Exploring substitutions in a minibinder against pyroglutamyl-peptidase I

Our target is pyroglutamyl-peptidase I from Protostomia, with this sequence: MGSNEEFPVCEETVIVTGFGPFGVHKINSSMEAVKLLRSLDVERELGIQLVTKEIPVEYDYVKNEIPIMWQLYKPKLVVHVGVSGMAQELTLETQAFNRGYGSLDNTGNLPEGGVCVEGCPDYLESSIDMRTICQNVNSSTCGVVSCVSTDPGRYLCDYIFYSSLHVDKTRTAFVHVPVLNKPYSAIQLAQGLKLVIAEMLEQVRKHDRKQNPA

We begin with this 67-residue minibinder: DYTKEEIREDFLNILRKYFEKIRDATEDDLEREFNIWSRYYAAYFNDEEMEEIREEARRIREEIQRR

Modelled complex:
Amino acid sequence: MGSNEEFPVCEETVIVTGFGPFGVHKINSSMEAVKLLRSLDVERELGIQLVTKEIPVEYDYVKNEIPIMWQLYKPKLVVHVGVSGMAQELTLETQAFNRGYGSLDNTGNLPEGGVCVEGCPDYLESSIDMRTICQNVNSSTCGVVSCVSTDPGRYLCDYIFYSSLHVDKTRTAFVHVPVLNKPYSAIQLAQGLKLVIAEMLEQVRKHDRKQNPA
Amino acid sequence: DYTKEEIREDFLNILRKYFEKIRDATEDDLEREFNIWSRYYAAYFNDEEMEEIREEARRIREEIQRR
Repeated sequence: MGSNEEFPVCEETVIVTGFGPFGVHKINSSMEAVKLLRSLDVERELGIQLVTKEIPVEYDYVKNEIPIMWQLYKPKLVVHVGVSGMAQELTLETQAFNRGYGSLDNTGNLPEGGVCVEGCPDYLESSIDMRTICQNVNSSTCGVVSCVSTDPGRYLCDYIFYSSLHVDKTRTAFVHVPVLNKPYSAIQLAQGLKLVIAEMLEQVRKHDRKQNPA
Repeated sequence: DYTKEEIREDFLNILRKYFEKIRDATEDDLEREFNIWSRYYAAYFNDEEMEEIREEARRIREEIQRR
């Protein structure tokens, strides 16, 4: 029976982002699912502070704001979520690419030189074991199916994933989701994301305990 | 709700804006740009319809480059 006045100063912040509208995605399934996470009691069940953000489909915004986000919140886990018209399952991306960015963003702009971070490796991999998470999601009763991918697609989803991997690959992930109702509703996607986030967070907590043994 | 024709025109308009800005876009640039954007429109079109959109994108590129 702990104190009823206990307000854990939550040292563990989890940031989950979705994208705003672009092209045919006037209502972006990624942000619709992210909006629902708080209603699924994620903060209490996982013992975290949940920060959700909608990211405009703009290279300059990502370049300028993502590093600030990392410095401001010092997050335990960052999960970026984006829509894919090809996805029929939650798609756990394993890596992101530094170059090949030739598609115009919502403001008609390109990143300089087609590069995310000048002078950095051609690709970065998340240290989070996506294959294990995929197996756990698919054997669960959460109601959605997942798969693993190595190619985020050389647009803003790839760009933001690289941007955060560059900051800290031990606690960065990207999940592509299908368009709404093809096949999953927003709440079904959010239920799947909740399980994915829980699995990722456990891996990060385990990793951090190994780095700081008593 | 958008009709299939409205979605097709949305896809083509994205590509048109690209060619208007990148006036010296090559055939390889077109293929790369088309393949990137087809990921976002794949839920709405079968393979035959996607190929028809690709051919229209080629015509749009040629038309813009002749200006």

Every structure and binding effect we discuss is a computed prediction, and none has been measured in an experiment.

The first mutant is I22F. The binder's Ile22 sits in a loop and only grazes the target's Leu110. What I22F does to predicted binding is strengthen it. The phenylalanine rests against both Leu104 and Leu110 of the target, so the larger ring probably reaches a hydrophobic patch that isoleucine mostly misses. This mutant becomes the current lead.

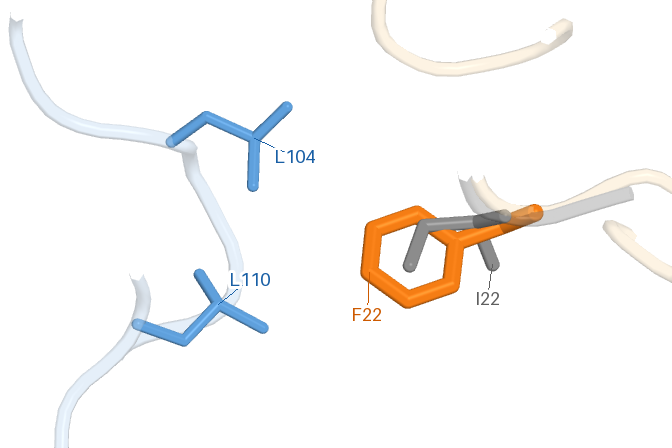
I22F, with the old side chain in gray, the new one in orange and target residues Leu104 and Leu110 in blue. Dashes in these pictures mark polar contacts in a single prediction; the text counts only contacts that most of the models share.

Now take I7D+I36T. Ile7, in the binder's first helix, lies against target Val24, while Ile36, in the second, brushes target Ser103, Gly153 and Arg154. Assessed for binding, the mutant is predicted to hold less strongly than the current lead. Asp7 hydrogen bonds to target His25, and Thr36 bonds to target Ser103 and meets Tyr155. Elsewhere, some packing is gained, but binder Tyr2 leaves target Lys26, and binder Asp10 lets go of target Gly23 and Val24. Those losses may outweigh the gains.

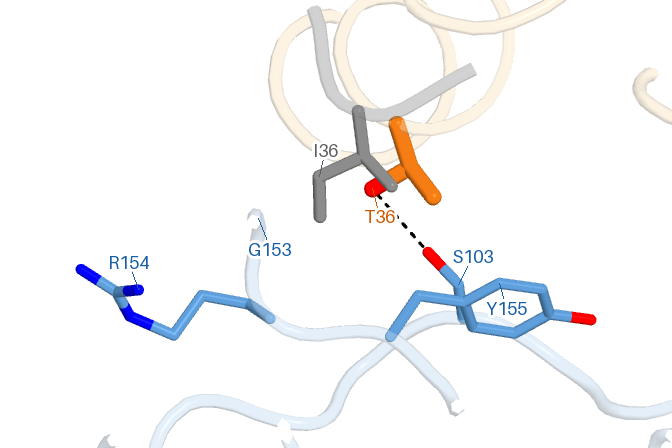
I36T beside target Ser103, Gly153, Arg154 and Tyr155.

Y2P+I36T replaces the same lightly engaged Ile36, along with Tyr2, which leans on target Lys26 from the start of the first helix. Computationally, this binder compares unfavorably with the current lead. Pro2 finds no lasting contact, and Thr36 only skims the target. The threonine is common to both losing pairs, which makes it a suspect, though we haven't seen it alone.

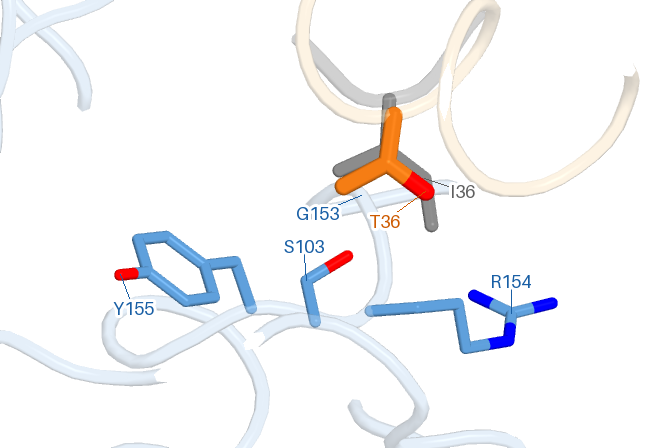
I36T from Y2P+I36T, with target Ser103, Gly153, Arg154 and Tyr155.

E33Y+A43E changes two positions in the second helix. Glu33 hydrogen bonds to target Ser103, and Ala43 nestles against target Gly85, bonding through its backbone to that glycine and to target Lys182. The predicted outlook for binding is strongly negative. The binder cannot be placed reliably, so we have no new contacts to read. Crowding where the small alanine sat is one possibility, and losing the serine bond is another.

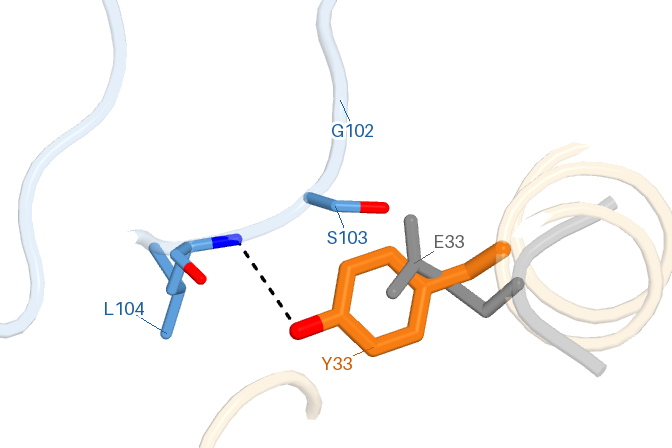
E33Y beside target Gly102, Ser103 and Leu104.

Consider Y40I+A42Q, on the same helix. Tyr40 fits against the target's Phe22, His25 and Tyr155, and Ala42 touches target Met86. We can mark this one as a much worse binder in the prediction. No dependable arrangement of the complex emerges. A branched isoleucine plausibly cannot stand in for a flat ring among those aromatic residues, but the glutamine may contribute too.

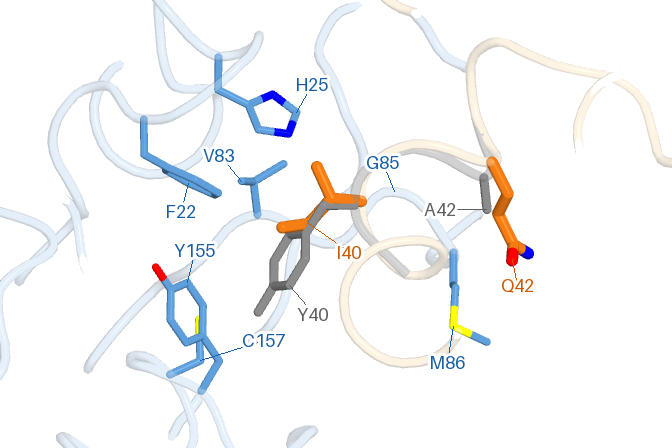
Y40I+A42Q among target residues including Phe22, His25, Met86 and Tyr155.

E33K+R39K puts lysine at two sites. Glu33 is the partner of target Ser103, and Arg39, also in the second helix, lies along target Met86 and hydrogen bonds to the target backbone at Gly85, Met86 and Asp151. According to the structural model, the pair greatly decreases binding. The binder's position is left uncertain. Reversing the charge at position 33 is chemically the more drastic change, although this mutant cannot separate the two.

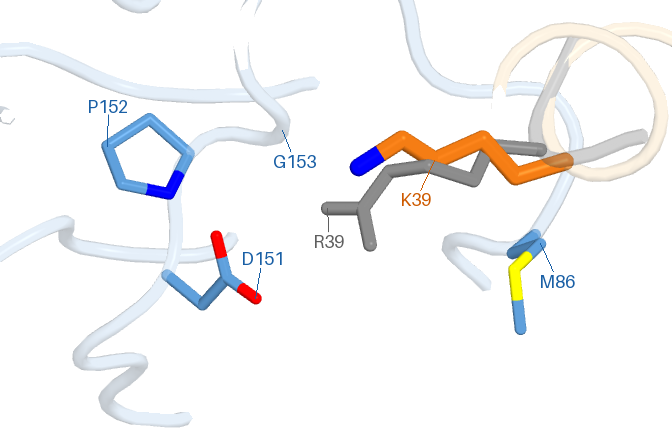
R39K beside target Met86, Asp151, Pro152 and Gly153.

In K21T+I36K, the first helix gives up Lys21, which contacts target Leu104 and bonds to the backbone of target Gly108, and the second gives up Ile36, near target Arg154. The predicted effect on binding is to weaken it severely. Without a trustworthy structure, we can only infer why. Threonine may be too short to reach Gly108, and a lysine at position 36 may be repelled by Arg154.

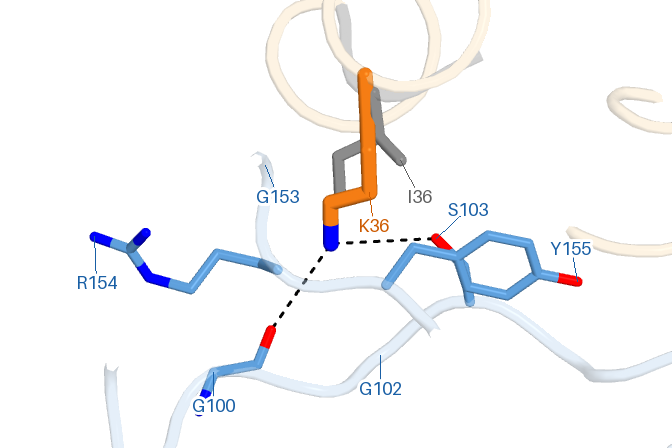
I36K with target residues including Ser103, Arg154 and Tyr155.

A43P is a single substitution of the alanine whose backbone bonds to target Gly85 and Lys182. When binding is computed, the mutant holds less strongly than the current lead. Pro43 sits against target Gly85 and Val179, but both hydrogen bonds disappear. Binder Arg39 also loses target Asp151, and binder Ala42 loses target Met86. Proline has no backbone amide hydrogen to donate and tends to distort helices, which likely explains why the disruption spreads.

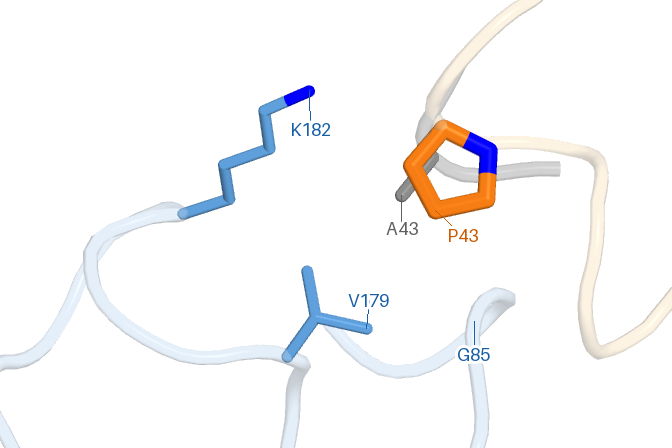
A43P beside target Gly85, Val179 and Lys182.

E33P+A43K returns to the glutamate at target Ser103 and the alanine at target Gly85. Here the computed binding outlook is very poor compared with the current lead. There is no reliable bound geometry to inspect. A proline could disturb the second helix, and a long lysine could be hard to fit where the two backbones approach so closely.

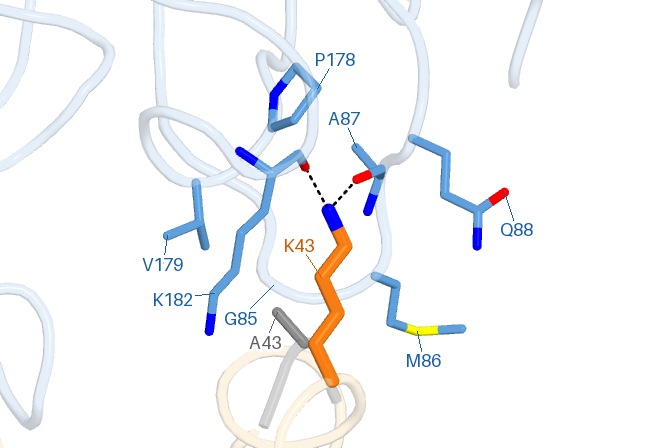
A43K with target residues including Gly85, Met86, Val179 and Lys182.

R39I+Y40S replaces two neighbors, the arginine that reaches target Gly85, Met86 and Asp151, and the tyrosine among target Phe22, His25 and Tyr155. This goes down as a far worse predicted binder. Ile39 still touches Met86 but makes none of the arginine's hydrogen bonds, and Ser40 hardly reaches the target. Binder Ala43 also comes away from Gly85. The two long side chains together appear to keep this stretch of helix seated.

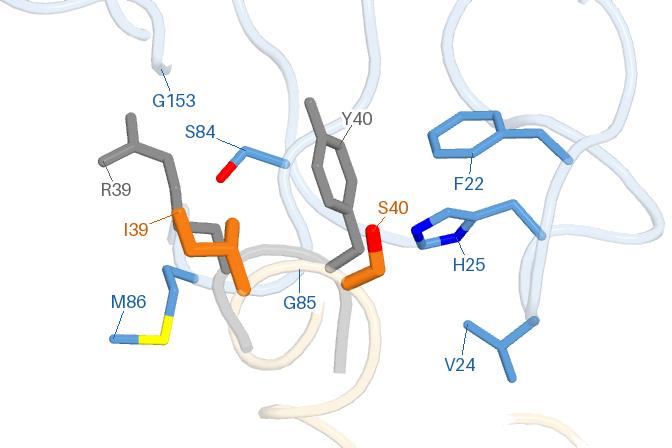
R39I+Y40S with target residues including Phe22, His25, Gly85 and Met86.

Farther along that helix we have Y41Q+Y44T. Both tyrosines press on target Val24, and Tyr41 also hydrogen bonds to its backbone. In the structural model, these substitutions sharply decrease binding. The complex is too uncertain for us to assign contacts, but smaller polar side chains would presumably cover the hydrophobic valine less well than two rings do.

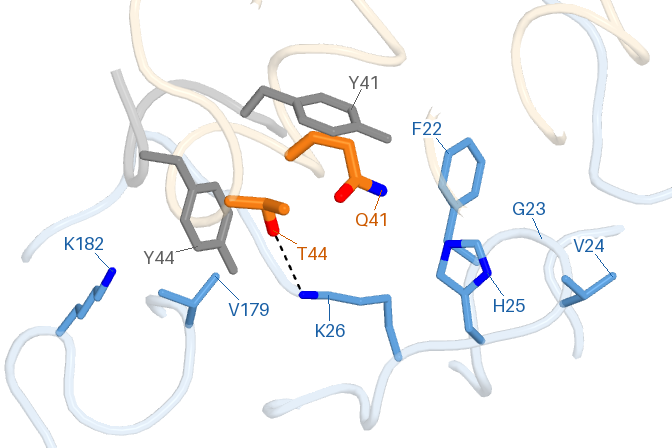
Y41Q+Y44T with target residues including Val24, His25 and Val179.

Y2P+Y18H takes us to the first helix, where Tyr2 rests on target Lys26 and Tyr18 makes glancing contact with target Gly102 and Leu104. According to the model, the pair increases binding, and it becomes the current lead. Pro2 has no stable partner, and His18 brushes the same residues as the tyrosine did, so the contacts don't explain the gain. They do suggest that the binder can manage without Tyr2.

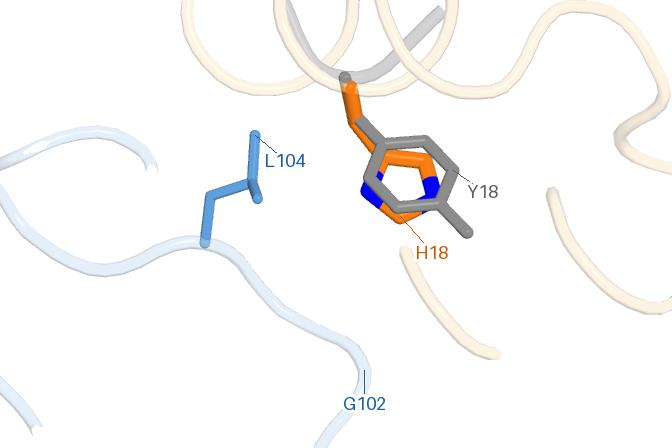
Y18H beside target Gly102 and Leu104.

H18T+A42Y exchanges that new histidine, at the fringe of target Gly102 and Leu104, and the alanine against target Met86. What this does to modelled binding is weaken it. Tyr42 meets Met86 without adding a partner, Thr18 just grazes Leu104, and the binder's Phe22 slips off that leucine. Loosening this hydrophobic contact may be the cost, and either substitution could be responsible.

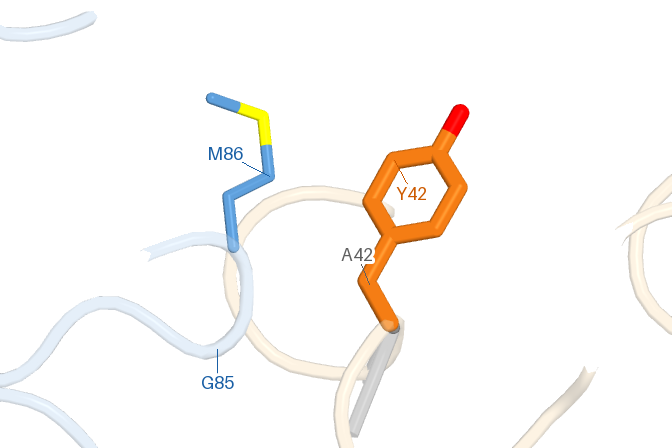
A42Y beside target Gly85 and Met86.

Next is D10T. Asp10, in the first helix, touches target Gly23 and hydrogen bonds to the backbone of target Val24. Assessed against the current lead, the mutant is predicted to bind far less strongly. Thr10 keeps the glycine contact but loses the bond. Since nothing else is substituted, that bond looks important, and threonine's hydroxyl probably lacks the reach or geometry of the carboxylate.

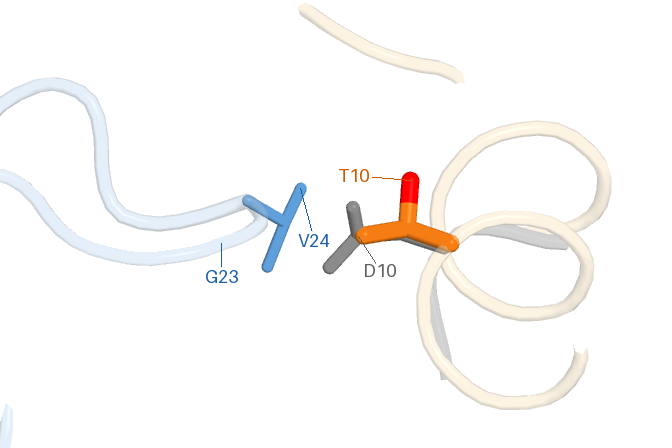
D10T beside target Gly23 and Val24.

Now we see R39K by itself, replacing the arginine that bonds to target Gly85, Met86 and Asp151. Computationally, the lysine version binds less favorably than the current lead. It keeps the backbone bonds to Gly85 and Met86 and still lies along the methionine, but the bond to Asp151 is gone. Positive charge alone seems insufficient, and arginine's longer, forked side chain probably supplies that link.

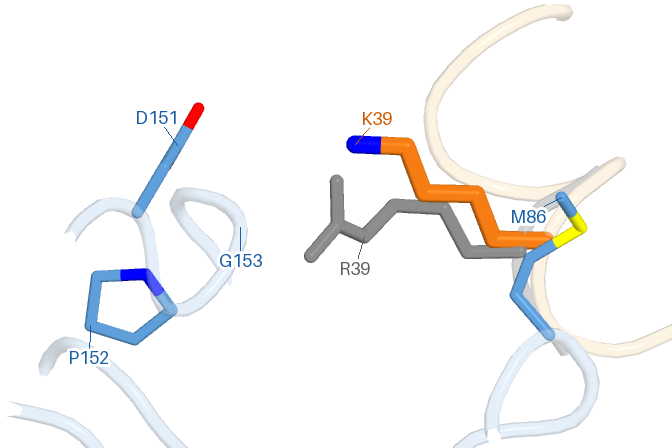
R39K alone, with target Met86, Asp151, Pro152 and Gly153.

I7D+W37M alters both helices. Ile7 contacts target Val24, and Trp37 lies against target Phe22 and Tyr155. The predicted outlook for binding is positive, and this mutant becomes the current lead. Asp7 stays against Val24, while Met37 keeps only Tyr155. Binder Ile14 now meets target Phe22, binder Arg39 forms a salt bridge with target Asp151, and binder Tyr44 reaches target Val179. A slimmer, flexible methionine may let the helices settle more closely, though we cannot divide the credit between the substitutions.

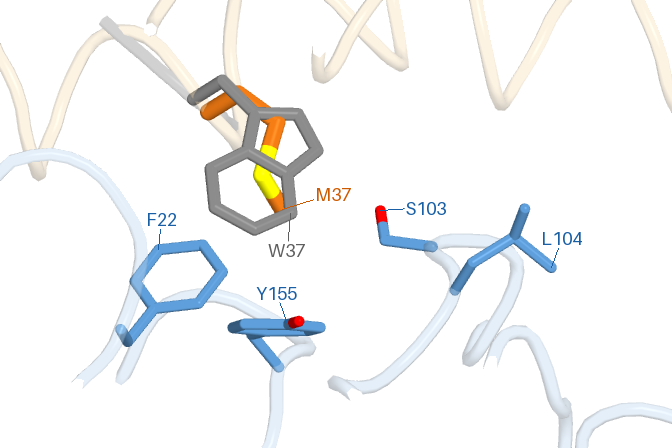
W37M beside target Phe22, Ser103, Leu104 and Tyr155.

That mutant is the best design overall. It carries Y2P+I7D+Y18H+I22F+W37M, has a confidently modelled interface, and is predicted to bind far better than our starting point. Here is its sequence: DPTKEEDREDFLNILRKHFEKFRDATEDDLEREFNIMSRYYAAYFNDEEMEEIREEARRIREEIQRR

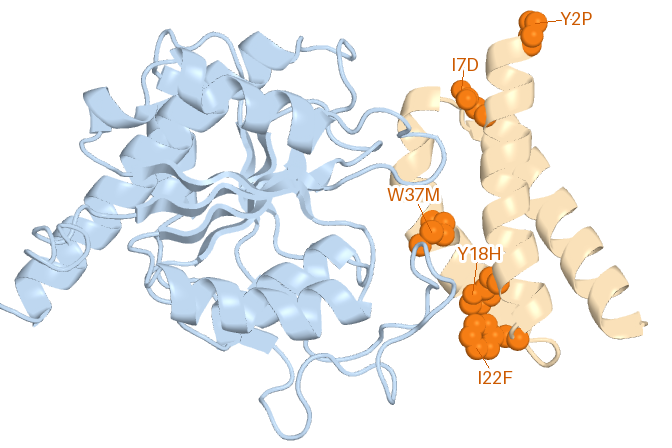
The whole final complex, with the target in pale blue, the binder in pale orange and side chains that differ from the start as orange spheres.

So what does this target want from a binder? The predictions favor a second helix lying close along target Gly85 and Met86, with arginine at binder position 39 to reach target Asp151, and small alanines at 42 and 43. They favor keeping the binder's aromatic Tyr40 among target Phe22, His25 and Tyr155, and its Tyr41 and Tyr44 over target Val24, although that evidence comes from paired substitutions. Position 37 can take a flexible hydrophobic methionine, at least alongside binder Asp7.

Elsewhere, the clearest predicted preferences are for aspartate at binder position 10, bonding to the backbone of target Val24, and phenylalanine at 22, covering target Leu104 and Leu110. The best design also retains Lys21 and Glu33 as hydrogen bonding partners for target Gly108 and Ser103, respectively.

The predictions argue against proline at binder position 43, threonine at 10 and even the conservative lysine at 39, each of which gives up hydrogen bonding to the target's backbone. More tentatively, since we see them only in pairs, they discourage large residues at 42 and 43, threonine or lysine at 36, and smaller replacements for the tyrosines at 40, 41 and 44.